Variants of a minibinder against a bacterial flavin reductase

This site on a flavin reductase from Alphaproteobacteria mixes nonpolar side chains with charged groups and exposed loop backbone. A binder must displace water from the first without stranding the others, which need either solvent or a polar partner. Every structure and change in binding described here came from a computer model judging predicted interfaces, not from measurement.

The target sequence was: MSASAQLQPTAHHQEGERASLASADREAFIAAMSGAVTGVHVVATEGPAGQFGVTVSAVASVSADPPIVLACVNRRSPAADAIRRNGVFSINLLADHQTQVSDVFAGRAPDRAAFDFGCAEWREGPTGCKLLKDAVASFDCVVENVCDAGTHVVLFGRVVHALGAGHTPLAHHRRTYCTASPIAAQT

The starting minibinder, of 93 residues, was: SAKERALEVFKRMASKLSKRDNGEKIEKYARLRQRQLESNNADEELLIKLAKQNAVAFAMNNGGGGDDDDFDFNLDDLDDDDKEYVDWYYYFF

Co-folded model of the target and the binder:
Amino acid sequence: MSASAQLQPTAHHQEGERASLASADREAFIAAMSGAVTGVHVVATEGPAGQFGVTVSAVASVSADPPIVLACVNRRSPAADAIRRNGVFSINLLADHQTQVSDVFAGRAPDRAAFDFGCAEWREGPTGCKLLKDAVASFDCVVENVCDAGTHVVLFGRVVHALGAGHTPLAHHRRTYCTASPIAAQT
Amino acid sequence: SAKERALEVFKRMASKLSKRDNGEKIEKYARLRQRQLESNNADEELLIKLAKQNAVAFAMNNGGGGDDDDFDFNLDDLDDDDKEYVDWYYYFF
């Protein structure tokens, strides 16, 4: 042990300097992130704390066994607090014909109440959460963990029911809705 | 009641966010929100958060130009927590 004891002080010194680096400019970060293509998703919850839903862009598969997904929700949204209390949520991957649903749960609803489940048809999952009819996919989840991450919480969900359909996905790129097409094969 | 207080939070914040007098539109949207709130069993804390979320949505739909994300809110009368919520909602969903 005595010969190896000198390696750790150097590593700690360098990590301290890297930890003190300032964060990137917020507007530069947002502009750079707008170049990513994302899916468009509605996260919904149901239970004693109430019914809430919100459109989100940040969803990922985390684990196949056990099946775990994540979604990031603005911590100031009532959906974030309600999900913590209800202990359940669904993730609904929208199809390219469901831009109206995306708009309603994003607050862009000039002719109806925003965040209103009445904009669409839903089925009930095993957790009691709503699953969007005709979505590309739906995941009905029990909360596995919740991590605070600045402006958002990261919700880890253990998937208890998964549905898929053959619909073309709704995507978002450069602040515009788009869809996915295969890159044409050359013959 | 909690629902009435949440509705008043919506009206106050929507008025503050608007750069123009939108009183008639705010009352129209308040009636839509009242029906939404009546069907939700959430406690006052969550209903107030929903009301603030709805006020930002109103301002986006009635004060900005179309679907751009450069909407110019009136932030003069908001506290720091409300300003942070408005700024964050506008850039990410």

All mutations were in the binder, and each design was compared with its parent, the best design up to that point.

The first design carried W88Y in helix 4, where the tryptophan grazed the target's N74. The variant was predicted to perform on par with the parent. The tyrosine only brushed the target's R26, so neither ring appeared to contribute much in this setting.

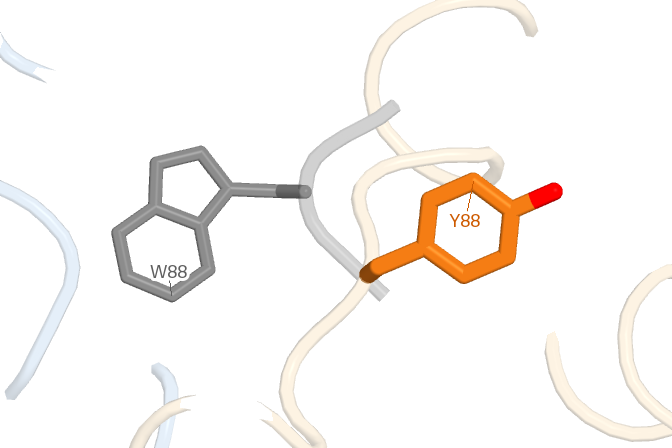
W88Y, with the old side chain gray and the new one orange; target residues, blue in these close-ups, are here too distant to be drawn. In every panel, a dashed line is a polar contact in that particular model; some don't hold up in repeat predictions, and the text doesn't count them.

D87S removed a helix 4 carboxylate that formed a salt bridge with the target's R26. The modelled complex stayed as stable as before. Serine hardly reached R26, which suggested that this ion pair was worth little here.

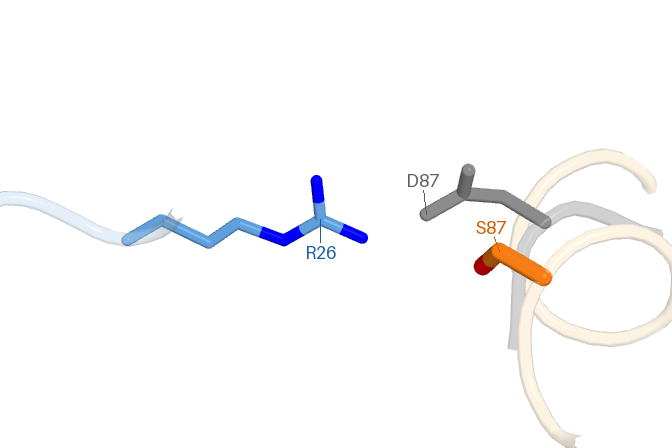
D87S, shown with the target's R26.

L46S/F93T changed a helix 3 leucine nestled among the target's A49, F52, P78, D81, A82 and R85, along with the terminal phenylalanine, which rested on the target's T55. In a word, the prediction was worse. S46 kept contact with F52 and hydrogen-bonded to R85, while T93 skimmed the target's T55, V56 and S57. The hydrogen bond probably did not repay the lost nonpolar packing, though either mutation could have contributed.

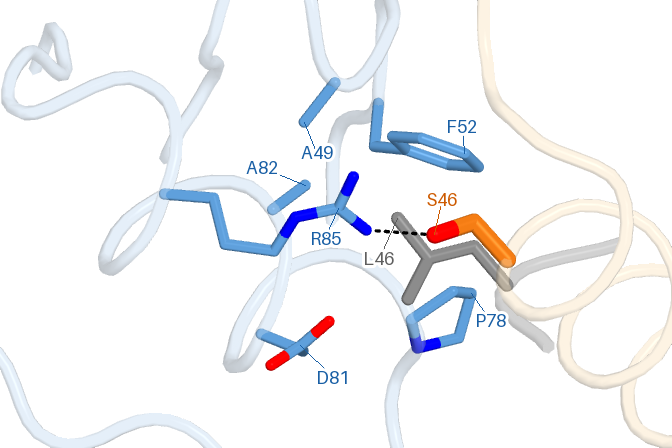
L46S among the target's A49, F52, P78, D81, A82 and R85.

D69L replaced a loop aspartate paired with the target's R175. With it, predicted binding came out about equal to the parent's. The leucine found no lasting partner, the binder shifted, and its L46 lost contact with the target's P78. The salt bridge seemed dispensable.

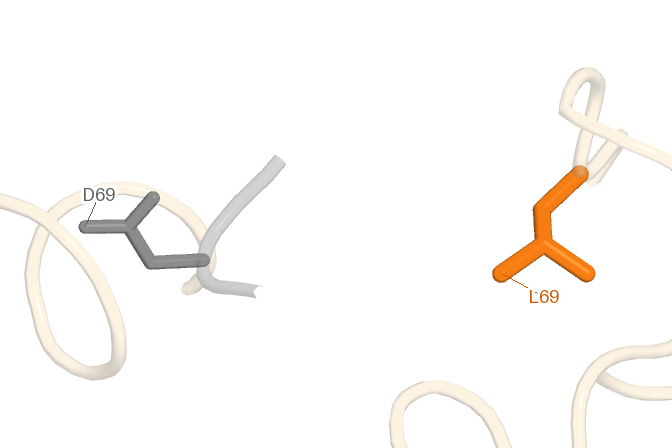
D69L, with no target residue near enough to draw.

L46D put a carboxylate in place of the leucine seated against the target's F52, P78 and their neighbours. Computed binding worsened sharply. The binder could not be placed reliably, so no new contacts could be read. A likely cause was the cost of desolvating a charge in a partly nonpolar pocket, next to the target's acidic D81.

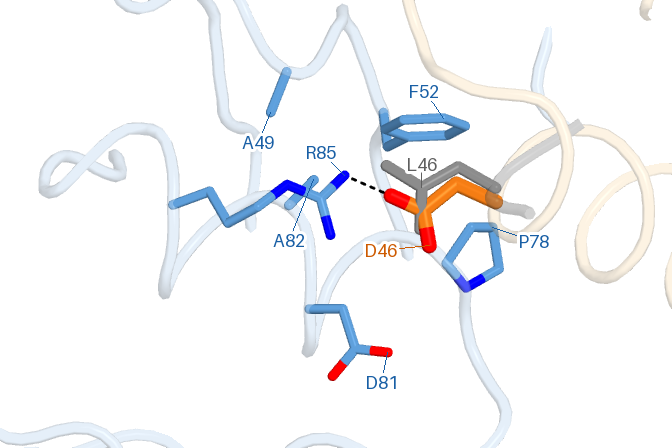
L46D with the target's A49, F52, P78, D81, A82 and R85.

F93V shortened the terminal side chain that lay on the target's T55. Its predicted effect on binding was neutral. Valine made no persistent contact, implying that the parent depended little on the ring.

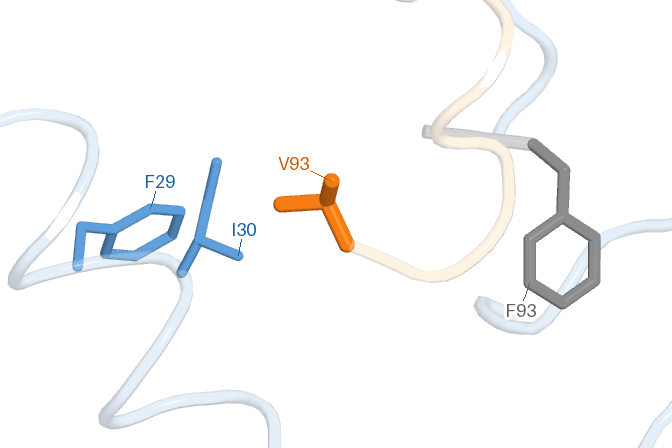
F93V, shown with the target's F29 and I30.

F93I exchanged the same ring on T55 for a somewhat larger branched side chain. Against the target, the variant matched the parent in the model. Isoleucine lightly touched the target's A106 and R108, and the binder's L46 lost its packing against P78. Again the terminus looked tolerant.

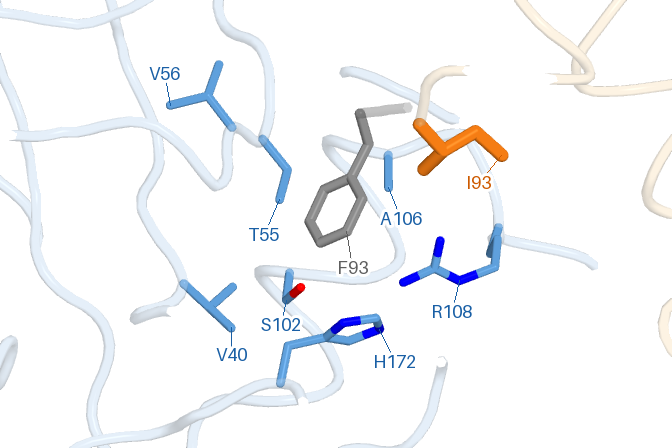
F93I with the target's V40, T55, V56, S102, A106, R108 and H172.

Q53L, still on the starting design, replaced a helix 3 glutamine lying against the target's P78 and F115. Owing to this mutation, the predicted complex strengthened, and the design became the parent. Leucine kept both contacts and added the target's S77. The binder's L50 and W88 now also reached F115, and its Y91 met the target's H152. A hydrocarbon side chain probably suited the proline and phenyl rings better than an amide that needed hydrogen bonds.

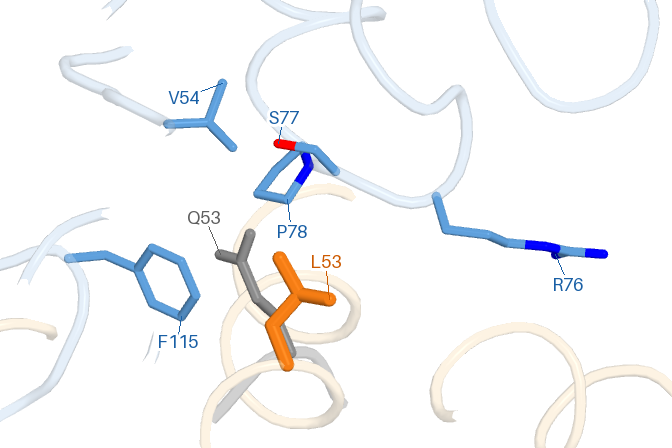
Q53L among the target's V54, R76, S77, P78 and F115.

L53W/F93Y enlarged that leucine on S77, P78 and F115 and added a hydroxyl to F93, which in this parent contacted the target's T55, A106, R108 and H172. The computed verdict, in a word, was worse. W53 extended to the target's N74 and R76, but Y93 had no stable contact. The binder's W88 lost N74 and F115, and its N61 lost the target's P110. The new indole may have crowded out W88, although the two mutations were not separated.

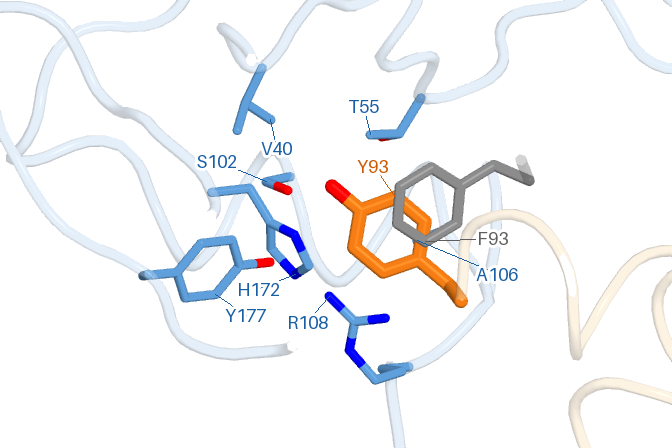
F93Y with the target's V40, T55, S102, A106, R108, H172 and Y177.

W88Y was then made in the L53 parent, where the tryptophan lay against the target's V54, N74 and F115. With it, predicted binding came out stronger, and the mutation was kept. Tyrosine settled against the target's N74, R76 and S77, a polar stretch that may have suited its smaller, hydroxyl-bearing ring. The same mutation had been neutral alongside Q53, so its value apparently depended on position 53.

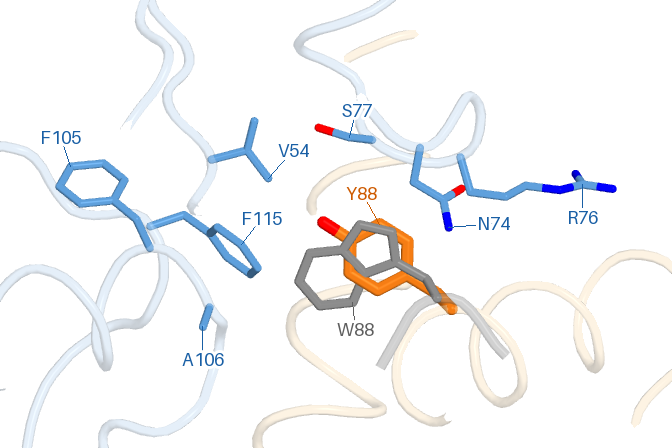
W88Y among the target's V54, N74, R76, S77, F105, A106 and F115.

S39Q lengthened a loop residue that had no regular contact with the target. Modelled binding held, and the parent was retained. Glutamine found no partner either and presumably remained in solvent.

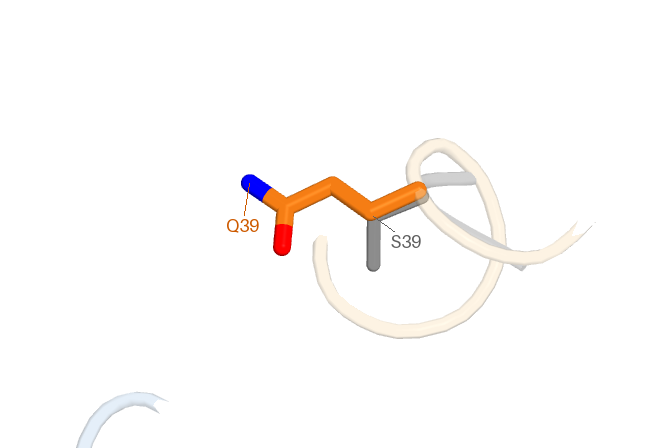
S39Q, with no target residue within drawing range.

R33F replaced a helix 2 arginine that grazed the target's A113 and A114. The effect on predicted binding was a large reduction. No dependable binding geometry emerged, and the arginine's slight contacts did not explain so great a loss. A rigid, uncharged ring may have been poorly suited to this loop edge.

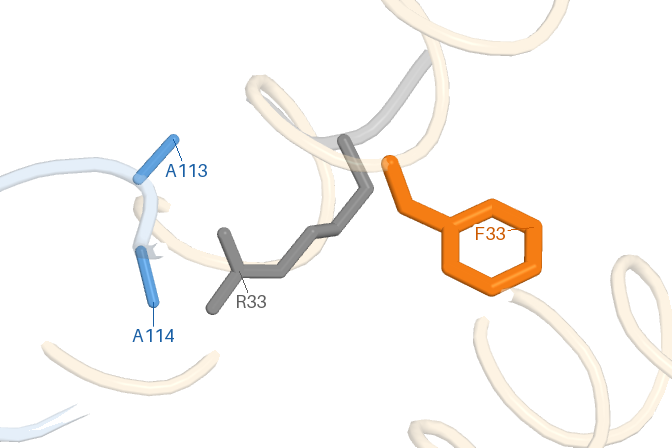
R33F laid onto the parent's pose, with the target's A113 and A114.

R33K/D69N kept a positive charge beside A113 and A114 and neutralized the loop aspartate, which by now had no consistent target contact. The variant was predicted to outperform the parent, and both mutations were carried forward. K33 hydrogen-bonded to the backbone of A114, while N69 stayed unengaged. The binder's Q36 traded its hydrogen bonds to the target's A114 and F115 backbone for one to D116. This rearranged network was a plausible source of the gain, but neither mutation was tested alone.

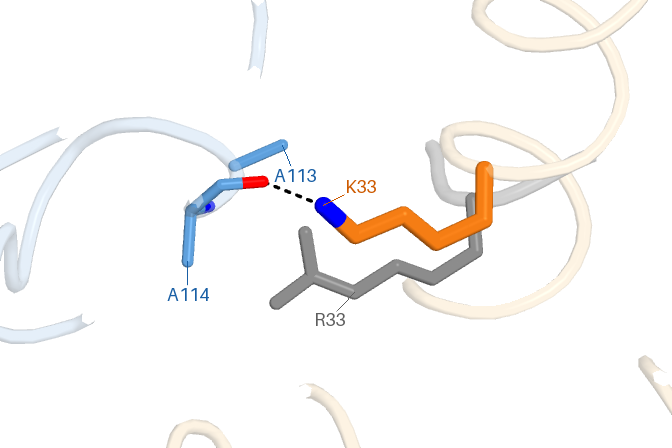
R33K beside the target's A113 and A114.

K49Q/E84Q neutralized two charges. K49 in helix 3 lay on the target's P78 and paired with D81, while E84 in helix 4 paired with the target's R76. Owing to these mutations, the modelled complex weakened greatly. Q49 lost steady contact, and Q84 touched R76 without a salt bridge. The amides apparently could not stand in for the complementary charges.

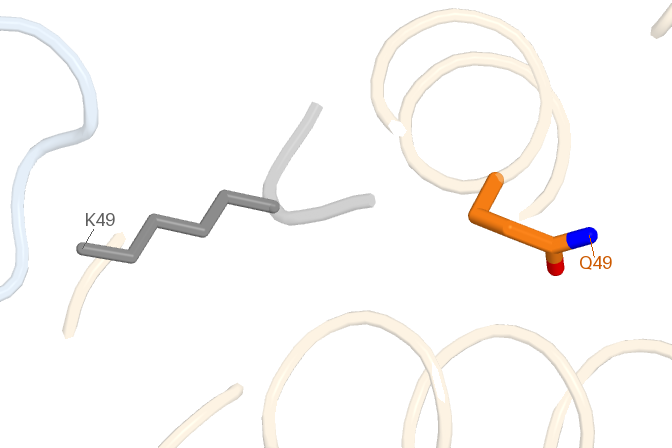
K49Q, with no target residue close enough to appear.

M60D changed a helix 3 methionine that skimmed the target's G107 and R108. Predicted binding worsened severely. The model gave no trustworthy placement, and the methionine's light contacts offered little explanation. Aspartate may have destabilized the helix or brought its charge too near backbone carbonyls.

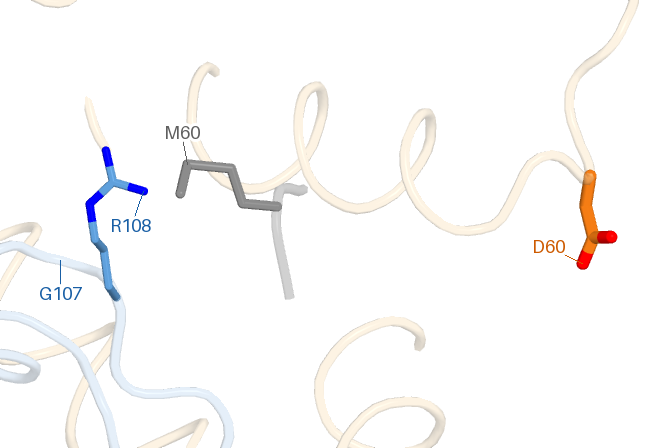
M60D laid onto the parent's pose, with the target's G107 and R108.

A42S/D87L altered a loop alanine resting on the target's F52 and the aspartate paired with the target's R26. The computed effect on binding was a large reduction. S42 stayed on F52 and hydrogen-bonded to the target's A49 backbone, while L87 scarcely met R26. The binder's N40, Y88 and Y89 lost contacts with the target's Q51, R76 and R108, respectively. These scattered losses may have mattered more than the salt bridge, which D87S had removed harmlessly in an earlier parent, but neither mutation could be singled out.

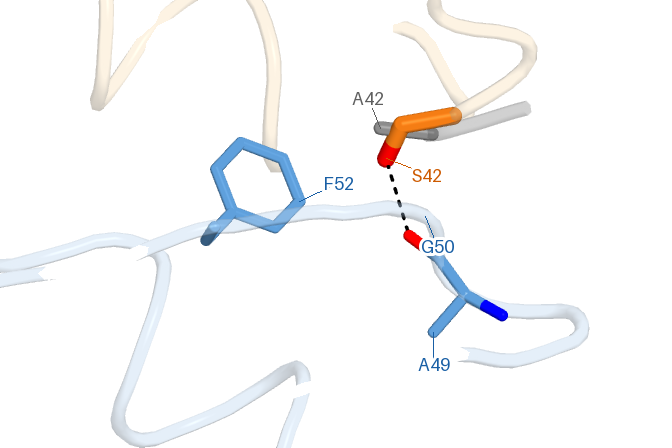
A42S with the target's A49, G50 and F52.

K49Q alone replaced the lysine on the target's P78 and D81, leaving E84 in place. The variant was predicted to perform worse than the parent. Glutamine still touched P78, but the salt bridge was gone, as was the contact between the binder's L46 and D81. The loss was milder than with K49Q/E84Q, suggesting that both charges contributed.

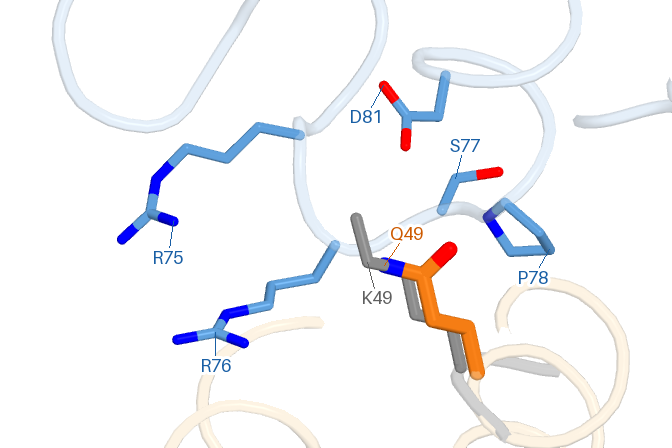
K49Q with the target's R75, R76, S77, P78 and D81.

The best design overall was R33K/Q53L/D69N/W88Y, which had a confidently modelled interface and was predicted to bind far better than the start. Its sequence was: SAKERALEVFKRMASKLSKRDNGEKIEKYARLKQRQLESNNADEELLIKLAKLNAVAFAMNNGGGGDDNDFDFNLDDLDDDDKEYVDYYYYFF

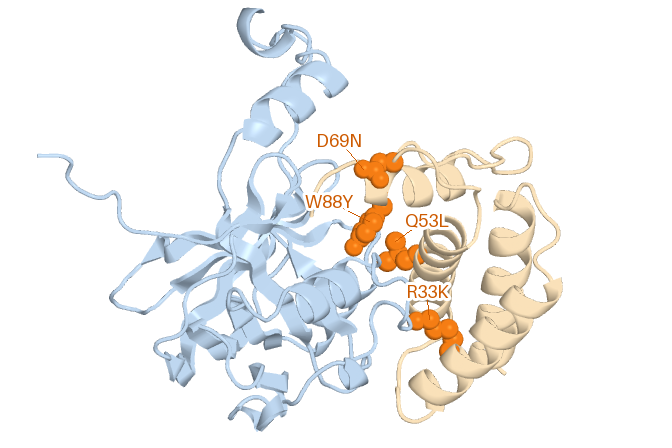
The final complex, with the target pale blue, the binder pale orange and the side chains that differ from the start as orange spheres.

The predictions favored a nonpolar face on binder helix 3, with L46, L50 and L53 covering the target's F52, P78 and F115. Around it they favored complementary charges, positive at binder position 49 for the target's D81 and probably negative at 84 for its R76. Tyrosine was preferred to tryptophan at 88 once L53 was present, and position 33 did best with a flexible cation near the target's A114 backbone. Positions 39, 69, 87 and 93 tolerated the single mutations tried there. The predictions argued against aspartate at 46 or 60, phenylalanine at 33 and loss of the charge at 49. They also disfavored L46S/F93T, L53W/F93Y and A42S/D87L, each of which gained a local contact while giving up others.